# A nanobody on the acidic helix of HypA

The surface this nanobody covers is the side of a helix and the loops around it. Exposed leucines form a greasy patch, with aspartate and glutamate side chains running alongside. The target is HypA, a hydrogenase maturation factor from an unclassified Treponema.

Target sequence: MHELPLVRNLLTLILDRAEEAEAEQVVAIELSVGELCDAQPDWIGRYFRLAAKGTIAEDAELRFSVSEARSACSACGREFRPSLGTRARIRCPFCGSDECGLSGGMDYRINSMEVR

Starting nanobody: QVQLQESGGGLVQAGGSLRLSCAASEHTYIYLASGWFRQAPGKEREFVAAISWTGRRTYYADSVKGRFTISRDNAKRTQYLQMSSLKPEDTAVYYCAANNGVTARAILRGVDYWGQGTQVTVSS

The predicted pose of the binder on its target:
Amino acid sequence: MHELPLVRNLLTLILDRAEEAEAEQVVAIELSVGELCDAQPDWIGRYFRLAAKGTIAEDAELRFSVSEARSACSACGREFRPSLGTRARIRCPFCGSDECGLSGGMDYRINSMEVR
Amino acid sequence: QVQLQESGGGLVQAGGSLRLSCAASEHTYIYLASGWFRQAPGKEREFVAAISWTGRRTYYADSVKGRFTISRDNAKRTQYLQMSSLKPEDTAVYYCAANNGVTARAILRGVDYWGQGTQVTVSS
């Protein structure tokens, strides 16, 4: 499923950082998930628990936050929050140009880890 | 439960080489630190080598440093012990080991999974 490869990649990143820190346990992980990201936090949590079983991350608390979608206008250079859920073309609210693209909110990242 | 199975043991002349393999039953193995221990007749089981879950860090017992190389291939859920310049005192049953931790030193603090062992005999 879509969530399992994502979760295994996440676990790989977590355990790589844990090795660098010489951690014996991963206690908590703060994840930023873009609101345009396909991953669903509830499913990430469930699949992570399954994938992390038997590792030092198996009992880690996942804390999710949302990073907002952002667009940037190529014509005027301003950033803005795009309208979501519409098929209408993205237009810059400042200059009216349709030369706009997404600049944020499409991916996820680990903001921090608590280890012991 | 992770199950570990060694292979590659046998009889070899002093100065020779041998490669041991250890295959794991479960995908979880790729997140675990791994290593090798050995036990000669009448002696305690002793540490030989350890490797972190990524293979980035390794540790060796002084008696094998420079002669043995531990490695792993996580795509195959397998670790290896390349033994060179073998001596009669290397004769032992070699055990594959894994620990739930990620660092090579985690193996030294305790072993969570053991293989069944493979005999290595080095003749004069």

Every structure and outcome here reflects what a prediction model sees, with nothing measured at the bench. Numbering runs sequentially along each chain, without an antibody scheme. Each trial changes the parent, meaning the best nanobody so far.

## The helix face and its neighboring loop

The first trial is Y31M+T54S. In CDR1, the binder's Tyr31 rests against the target's Leu11, Leu15 and Thr55, while Thr54 in CDR2 hydrogen-bonds to the target's Glu19. The pair is predicted to bind worse and is dropped. No reliable pose emerges. Methionine may cover the leucines less well than a flat ring, though the serine could also be responsible.

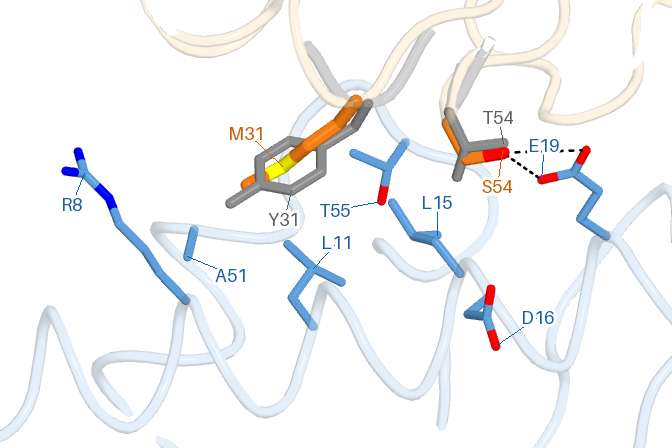
Y31M+T54S near the target's Leu11, Leu15, Glu19 and Thr55, with old side chains in gray, new ones in orange and target residues in blue. In every panel, a dashed line is a polar contact in that particular model; the text goes by what most predictions agree on, which may be fewer bonds.

Next comes A33P+N100R. The binder's Ala33 has no consistent target contact, and Asn100 in CDR3 only grazes the target's Gly54 to Ile56 loop. The combination is predicted to be strongly deleterious, so the parent stays. The model cannot place this variant with confidence. Proline might distort the end of CDR1, or arginine might crowd the loop.

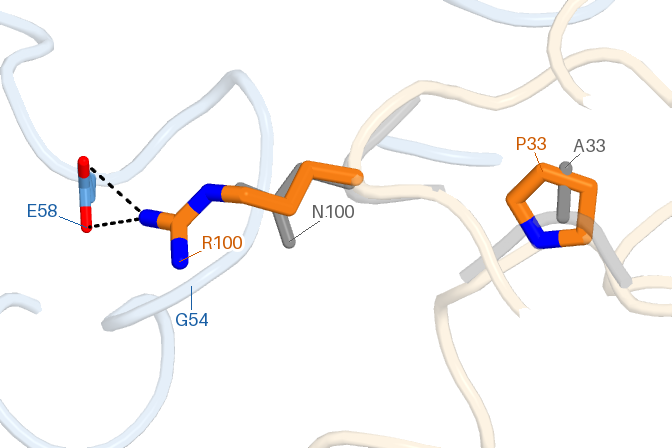
A33P+N100R with the target's Gly54 and Glu58.

T54R+L108I replaces the binder's Thr54, with its hydrogen bond to Glu19, and Leu108, which makes no steady contact. This variant is predicted to bind better and becomes the parent. Arg54 lies against the target's Asp16 and forms a salt bridge, while Ile108 stays out of the interface. The new charge pair is a plausible explanation, although neither change is tested alone.

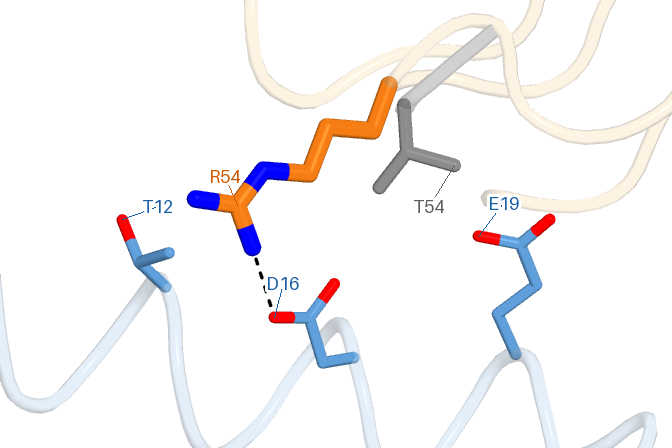
T54R with the target's Thr12, Asp16 and Glu19.

## Asp16 and Glu24

R54P+R109L swaps out the binder's Arg54, paired with the target's Asp16, and Arg109, paired with Glu24. Predicted binding is far worse, and the variant is set aside. It has no dependable pose. Neither replacement offers the acids a charge or a hydrogen bond, and proline may also bend CDR2.

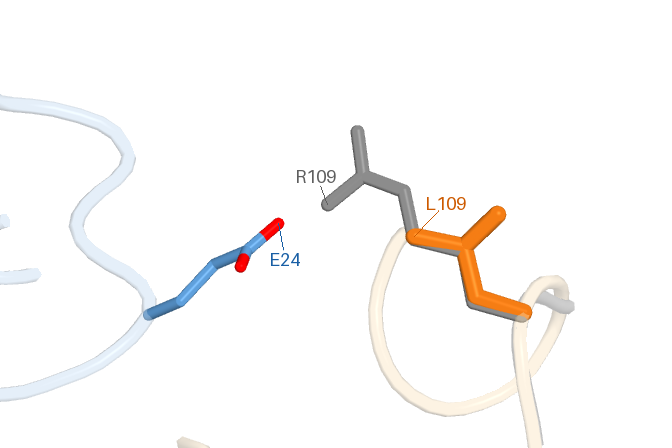
R109L, overlaid on the parent's pose, beside the target's Glu24.

R54N changes only the arginine that bridges to Asp16. The prediction is neutral, and the parent keeps Arg54. Asn54 hydrogen-bonds to Asp16 and lies against Glu19. Meanwhile the binder's Ser52 and Trp53 lose their hydrogen bonds to Glu19, and its Arg57 gains a salt bridge there. Position 54 apparently does not need a charge if it still engages Asp16 and its neighbors can rearrange.

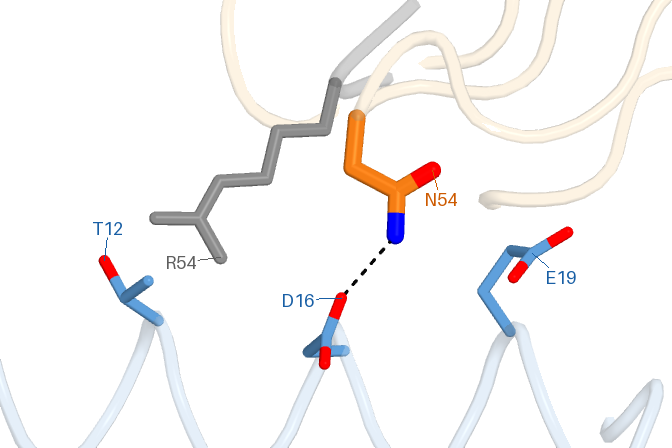
R54N with the target's Thr12, Asp16 and Glu19.

T103Y alters a CDR3 threonine that sits against the target's Glu19. It is predicted to be beneficial and is carried forward. Tyr103 stretches across Glu19, Glu22 and Glu24 and hydrogen-bonds to Glu24. The ring probably suits the glutamates' carbon stems while its hydroxyl meets a carboxylate. Nearby, the binder's Val102 gains contact with the target's Ala18, although His27 and Thr28 in CDR1 slip off the target.

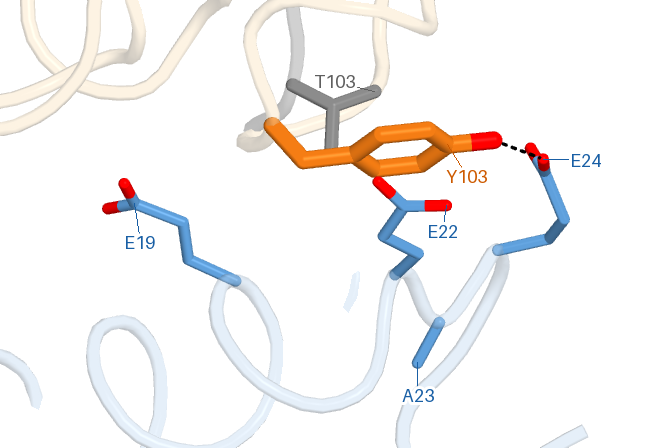
T103Y with the target's Glu19, Glu22, Ala23 and Glu24.

## Around Leu15

In R57K+V102R, the binder's Arg57 starts out just brushing the target's Glu19 and Glu20, while Val102 nestles among Leu15, Ala18, Glu19 and Ile56. The pair is predicted to bind much worse and is discarded. No convincing pose is found. The likelier cause is a long, charged arginine in a largely hydrophobic spot, but the lysine's share is unknown.

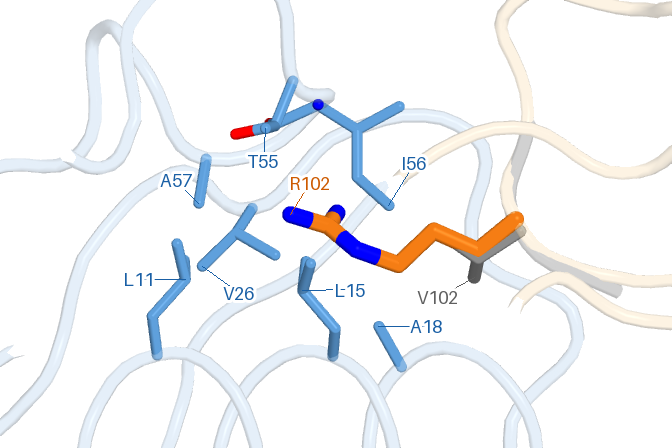
V102R, overlaid on the parent's pose, among target residues including Leu15, Ala18 and Ile56.

Y31S+S52Y changes the binder's Tyr31, on Leu11, Leu15 and Thr55, and Ser52, which hydrogen-bonds to Glu19. The predicted effect is severely deleterious, leaving the parent in place. Again the model settles on no trustworthy pose. Serine would leave the leucines uncovered, and tyrosine may be too bulky beside Glu19. Either could be enough.

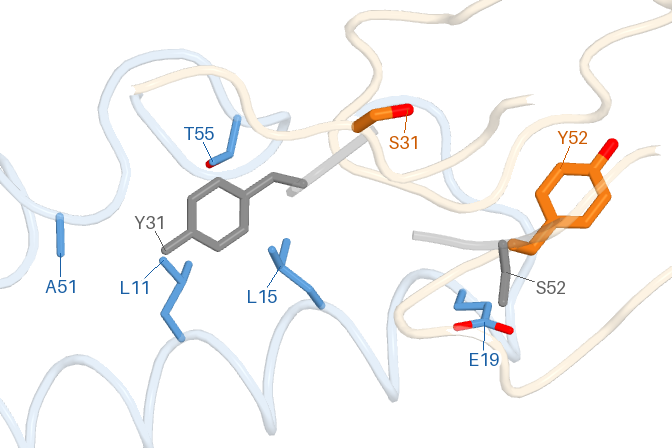
Y31S+S52Y, overlaid on the parent's pose, near the target's Leu11, Leu15, Glu19 and Thr55.

## The acidic rim

R56K+Y103K puts lysine in place of the binder's Arg56, which bridges to Asp16, and Tyr103, which spans Glu19, Glu22 and Glu24. This variant is predicted to bind far worse and goes no further. Lys103 does form a salt bridge with Glu24 and a hydrogen bond to the Glu22 backbone. However, it leaves Glu19, as does the packing of the binder's Trp53, and Lys56 hardly reaches Asp16. Matching charges seems insufficient here, though the blame cannot be divided between the lysines.

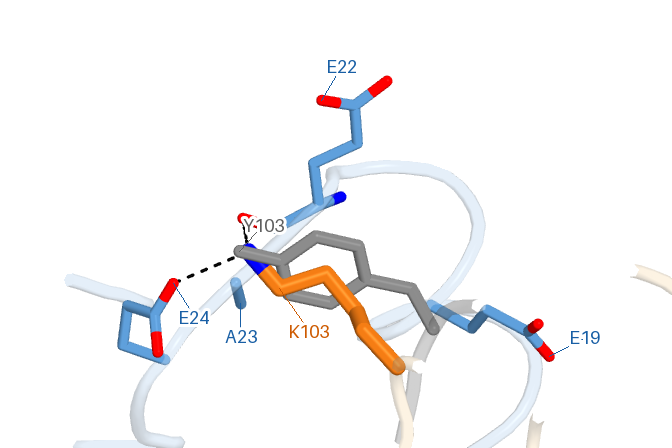
Y103K with the target's Glu19, Glu22, Ala23 and Glu24.

R105H replaces a CDR3 arginine that forms a salt bridge with the target's Glu22 in this parent. The change is predicted to be strongly deleterious and is not kept. The pose becomes uncertain. Histidine is shorter and mostly uncharged at neutral pH, so it probably offers less to this acidic edge.

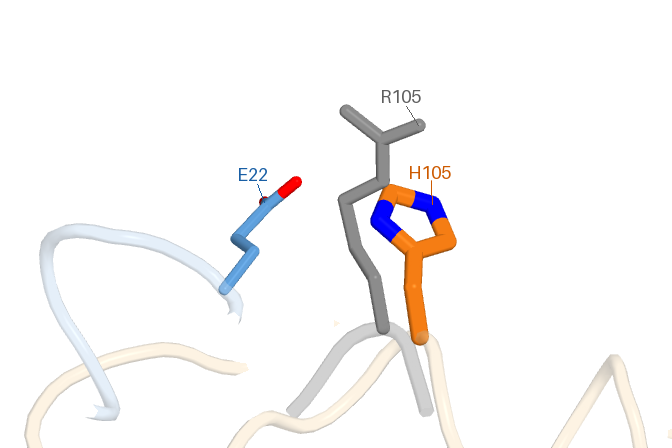
R105H beside the target's Glu22.

## The loop at Gly54

L32Y+N100K involves two binder residues at the fringe of the interface: Leu32 skims the target's Gly54, and Asn100 skims Ile56. Together the changes are predicted to be beneficial, and both enter the parent. Tyr32 lies on Gly54 and hydrogen-bonds to its backbone, while Lys100 makes only glancing contact with the loop. Glycine leaves its backbone exposed, which may make it a good landing place for a ring with a hydroxyl.

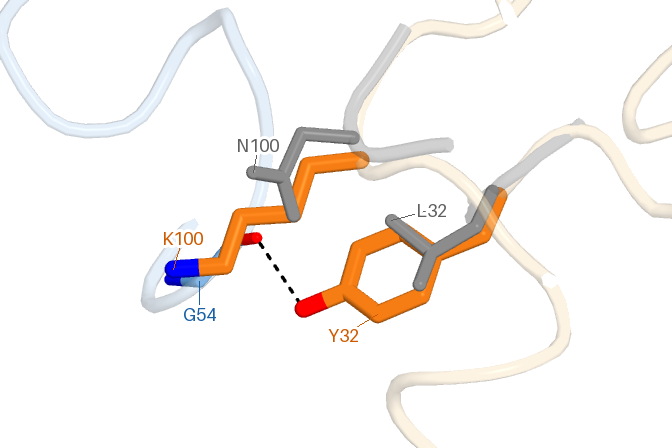
L32Y+N100K beside the target's Gly54.

Y32L puts leucine back in place of the tyrosine bonded to Gly54, with Lys100 retained. Predicted binding is worse, so Tyr32 stays. Leu32 once more scarcely meets Gly54. This isolates a contribution from the tyrosine, probably its closer fit and hydrogen bond, without establishing whether Lys100 helps.

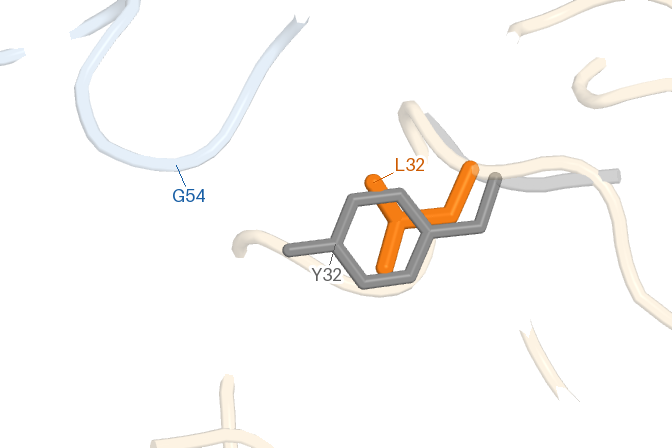
Y32L beside the target's Gly54.

## CDR2 and Glu19

S52G+R105S changes the binder's Ser52, hydrogen-bonded to Glu19, and Arg105, which in the current parent only grazes Glu22. The pair is predicted to bind worse and is dropped. Gly52 makes little contact with Glu19, and Ser105 remains marginal at Glu22. The missing hydroxyl is the visible loss, but removing a positive charge near the acids may matter too.

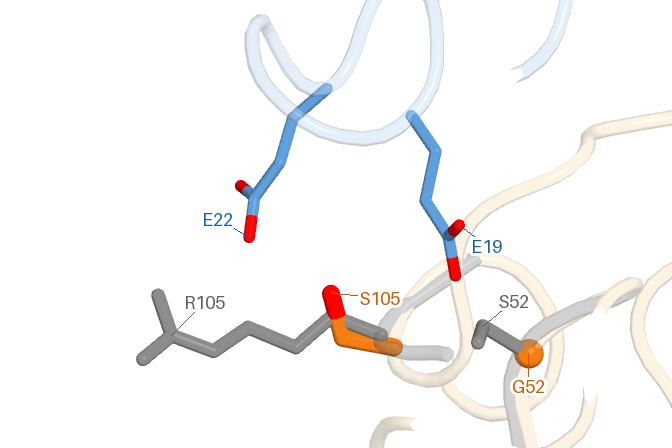
S52G+R105S with the target's Glu19 and Glu22.

S52N replaces the same Glu19-bonded serine with a larger polar residue. The change is predicted to be deleterious, and serine is retained. Asn52 keeps both the packing and the hydrogen bond with Glu19, but other binder residues give ground: Trp53 no longer packs against Glu19, Arg56 loses its bridge to Asp16, and Val102 leaves Ala18. The extra bulk seems to disturb the surrounding fit.

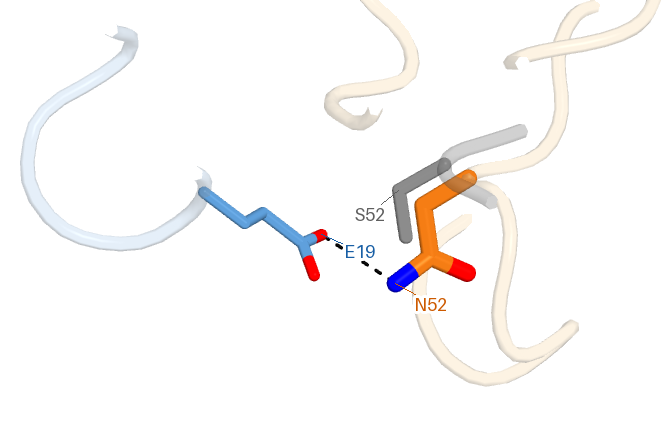
S52N beside the target's Glu19.

S52G+R54I changes Ser52, again bonded to Glu19, along with Arg54, which rests on the target's Thr12 and bridges to Asp16. The model predicts much worse binding, and the parent stands. Both replacements make only faint contact, although the binder's Trp53 gains a hydrogen bond to the Leu15 backbone. Unlike asparagine, isoleucine at 54 has no polar group for Asp16, which may compound the loss of the serine.

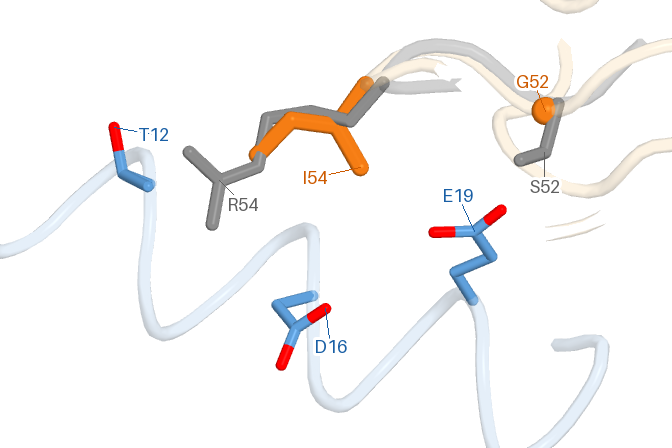
S52G+R54I with the target's Thr12, Asp16 and Glu19.

R56Y+Y59R changes the binder's Arg56, which lies against Asp16 and bridges to it, and Tyr59, which lightly brushes Glu22. The pair is predicted to be neutral and is not adopted. Neither new residue holds a steady contact, but the binder's Arg57 gains a salt bridge with Glu19. That bridge may compensate, with Arg54 still serving Asp16.

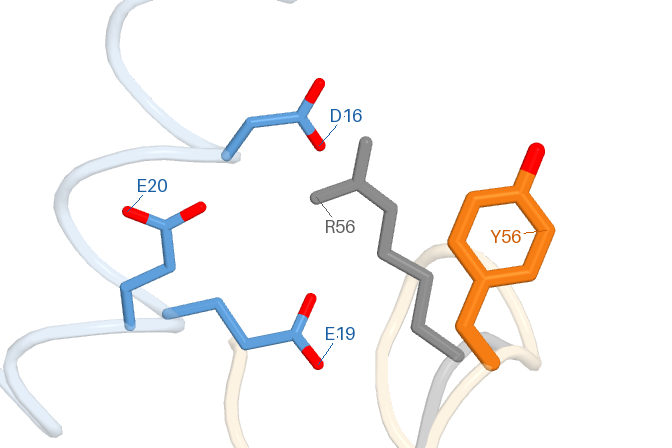
R56Y with the target's Asp16, Glu19 and Glu20.

## What HypA asks of a binder

The best design carries L32Y+T54R+N100K+T103Y+L108I. It is predicted to bind far better than the starting nanobody, with moderate confidence in the modelled interface.

Best design: QVQLQESGGGLVQAGGSLRLSCAASEHTYIYYASGWFRQAPGKEREFVAAISWRGRRTYYADSVKGRFTISRDNAKRTQYLQMSSLKPEDTAVYYCAANKGVYARAIIRGVDYWGQGTQVTVSS

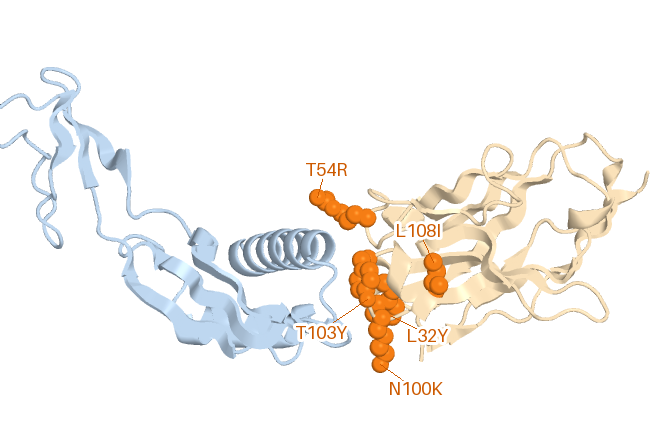
The final complex, with the target in pale blue, the binder in pale orange and side chains that differ from the start as orange spheres.

The predictions favor hydrophobic cover around the target's Leu15, supplied by the binder's Tyr31, Trp53 and Val102, although none of these is tested alone. Better supported are two flanking tyrosines that combine packing with a hydrogen bond: Tyr32 on the target's Gly54 backbone, and Tyr103 across its Glu19, Glu22 and Glu24.

Along the acids, the models prefer a small hydrogen-bond donor at binder position 52, where serine meets Glu19. Position 54 does best with a polar side chain that reaches Asp16, either arginine or asparagine. Arginine is favored at 105, near Glu22, and Arg109 is worth keeping for its bridge to Glu24, while Arg56 looks replaceable in at least one combination.

The predictions argue against enlarging Ser52 or stripping it to glycine, and against histidine at 105. On evidence from paired changes, they also discourage losing the ring at 31, placing a charge at 102, trading Tyr103 for lysine, and putting proline at 33 or 54. Acidic as this surface is, the models favor positive charge only where the side chain also fits.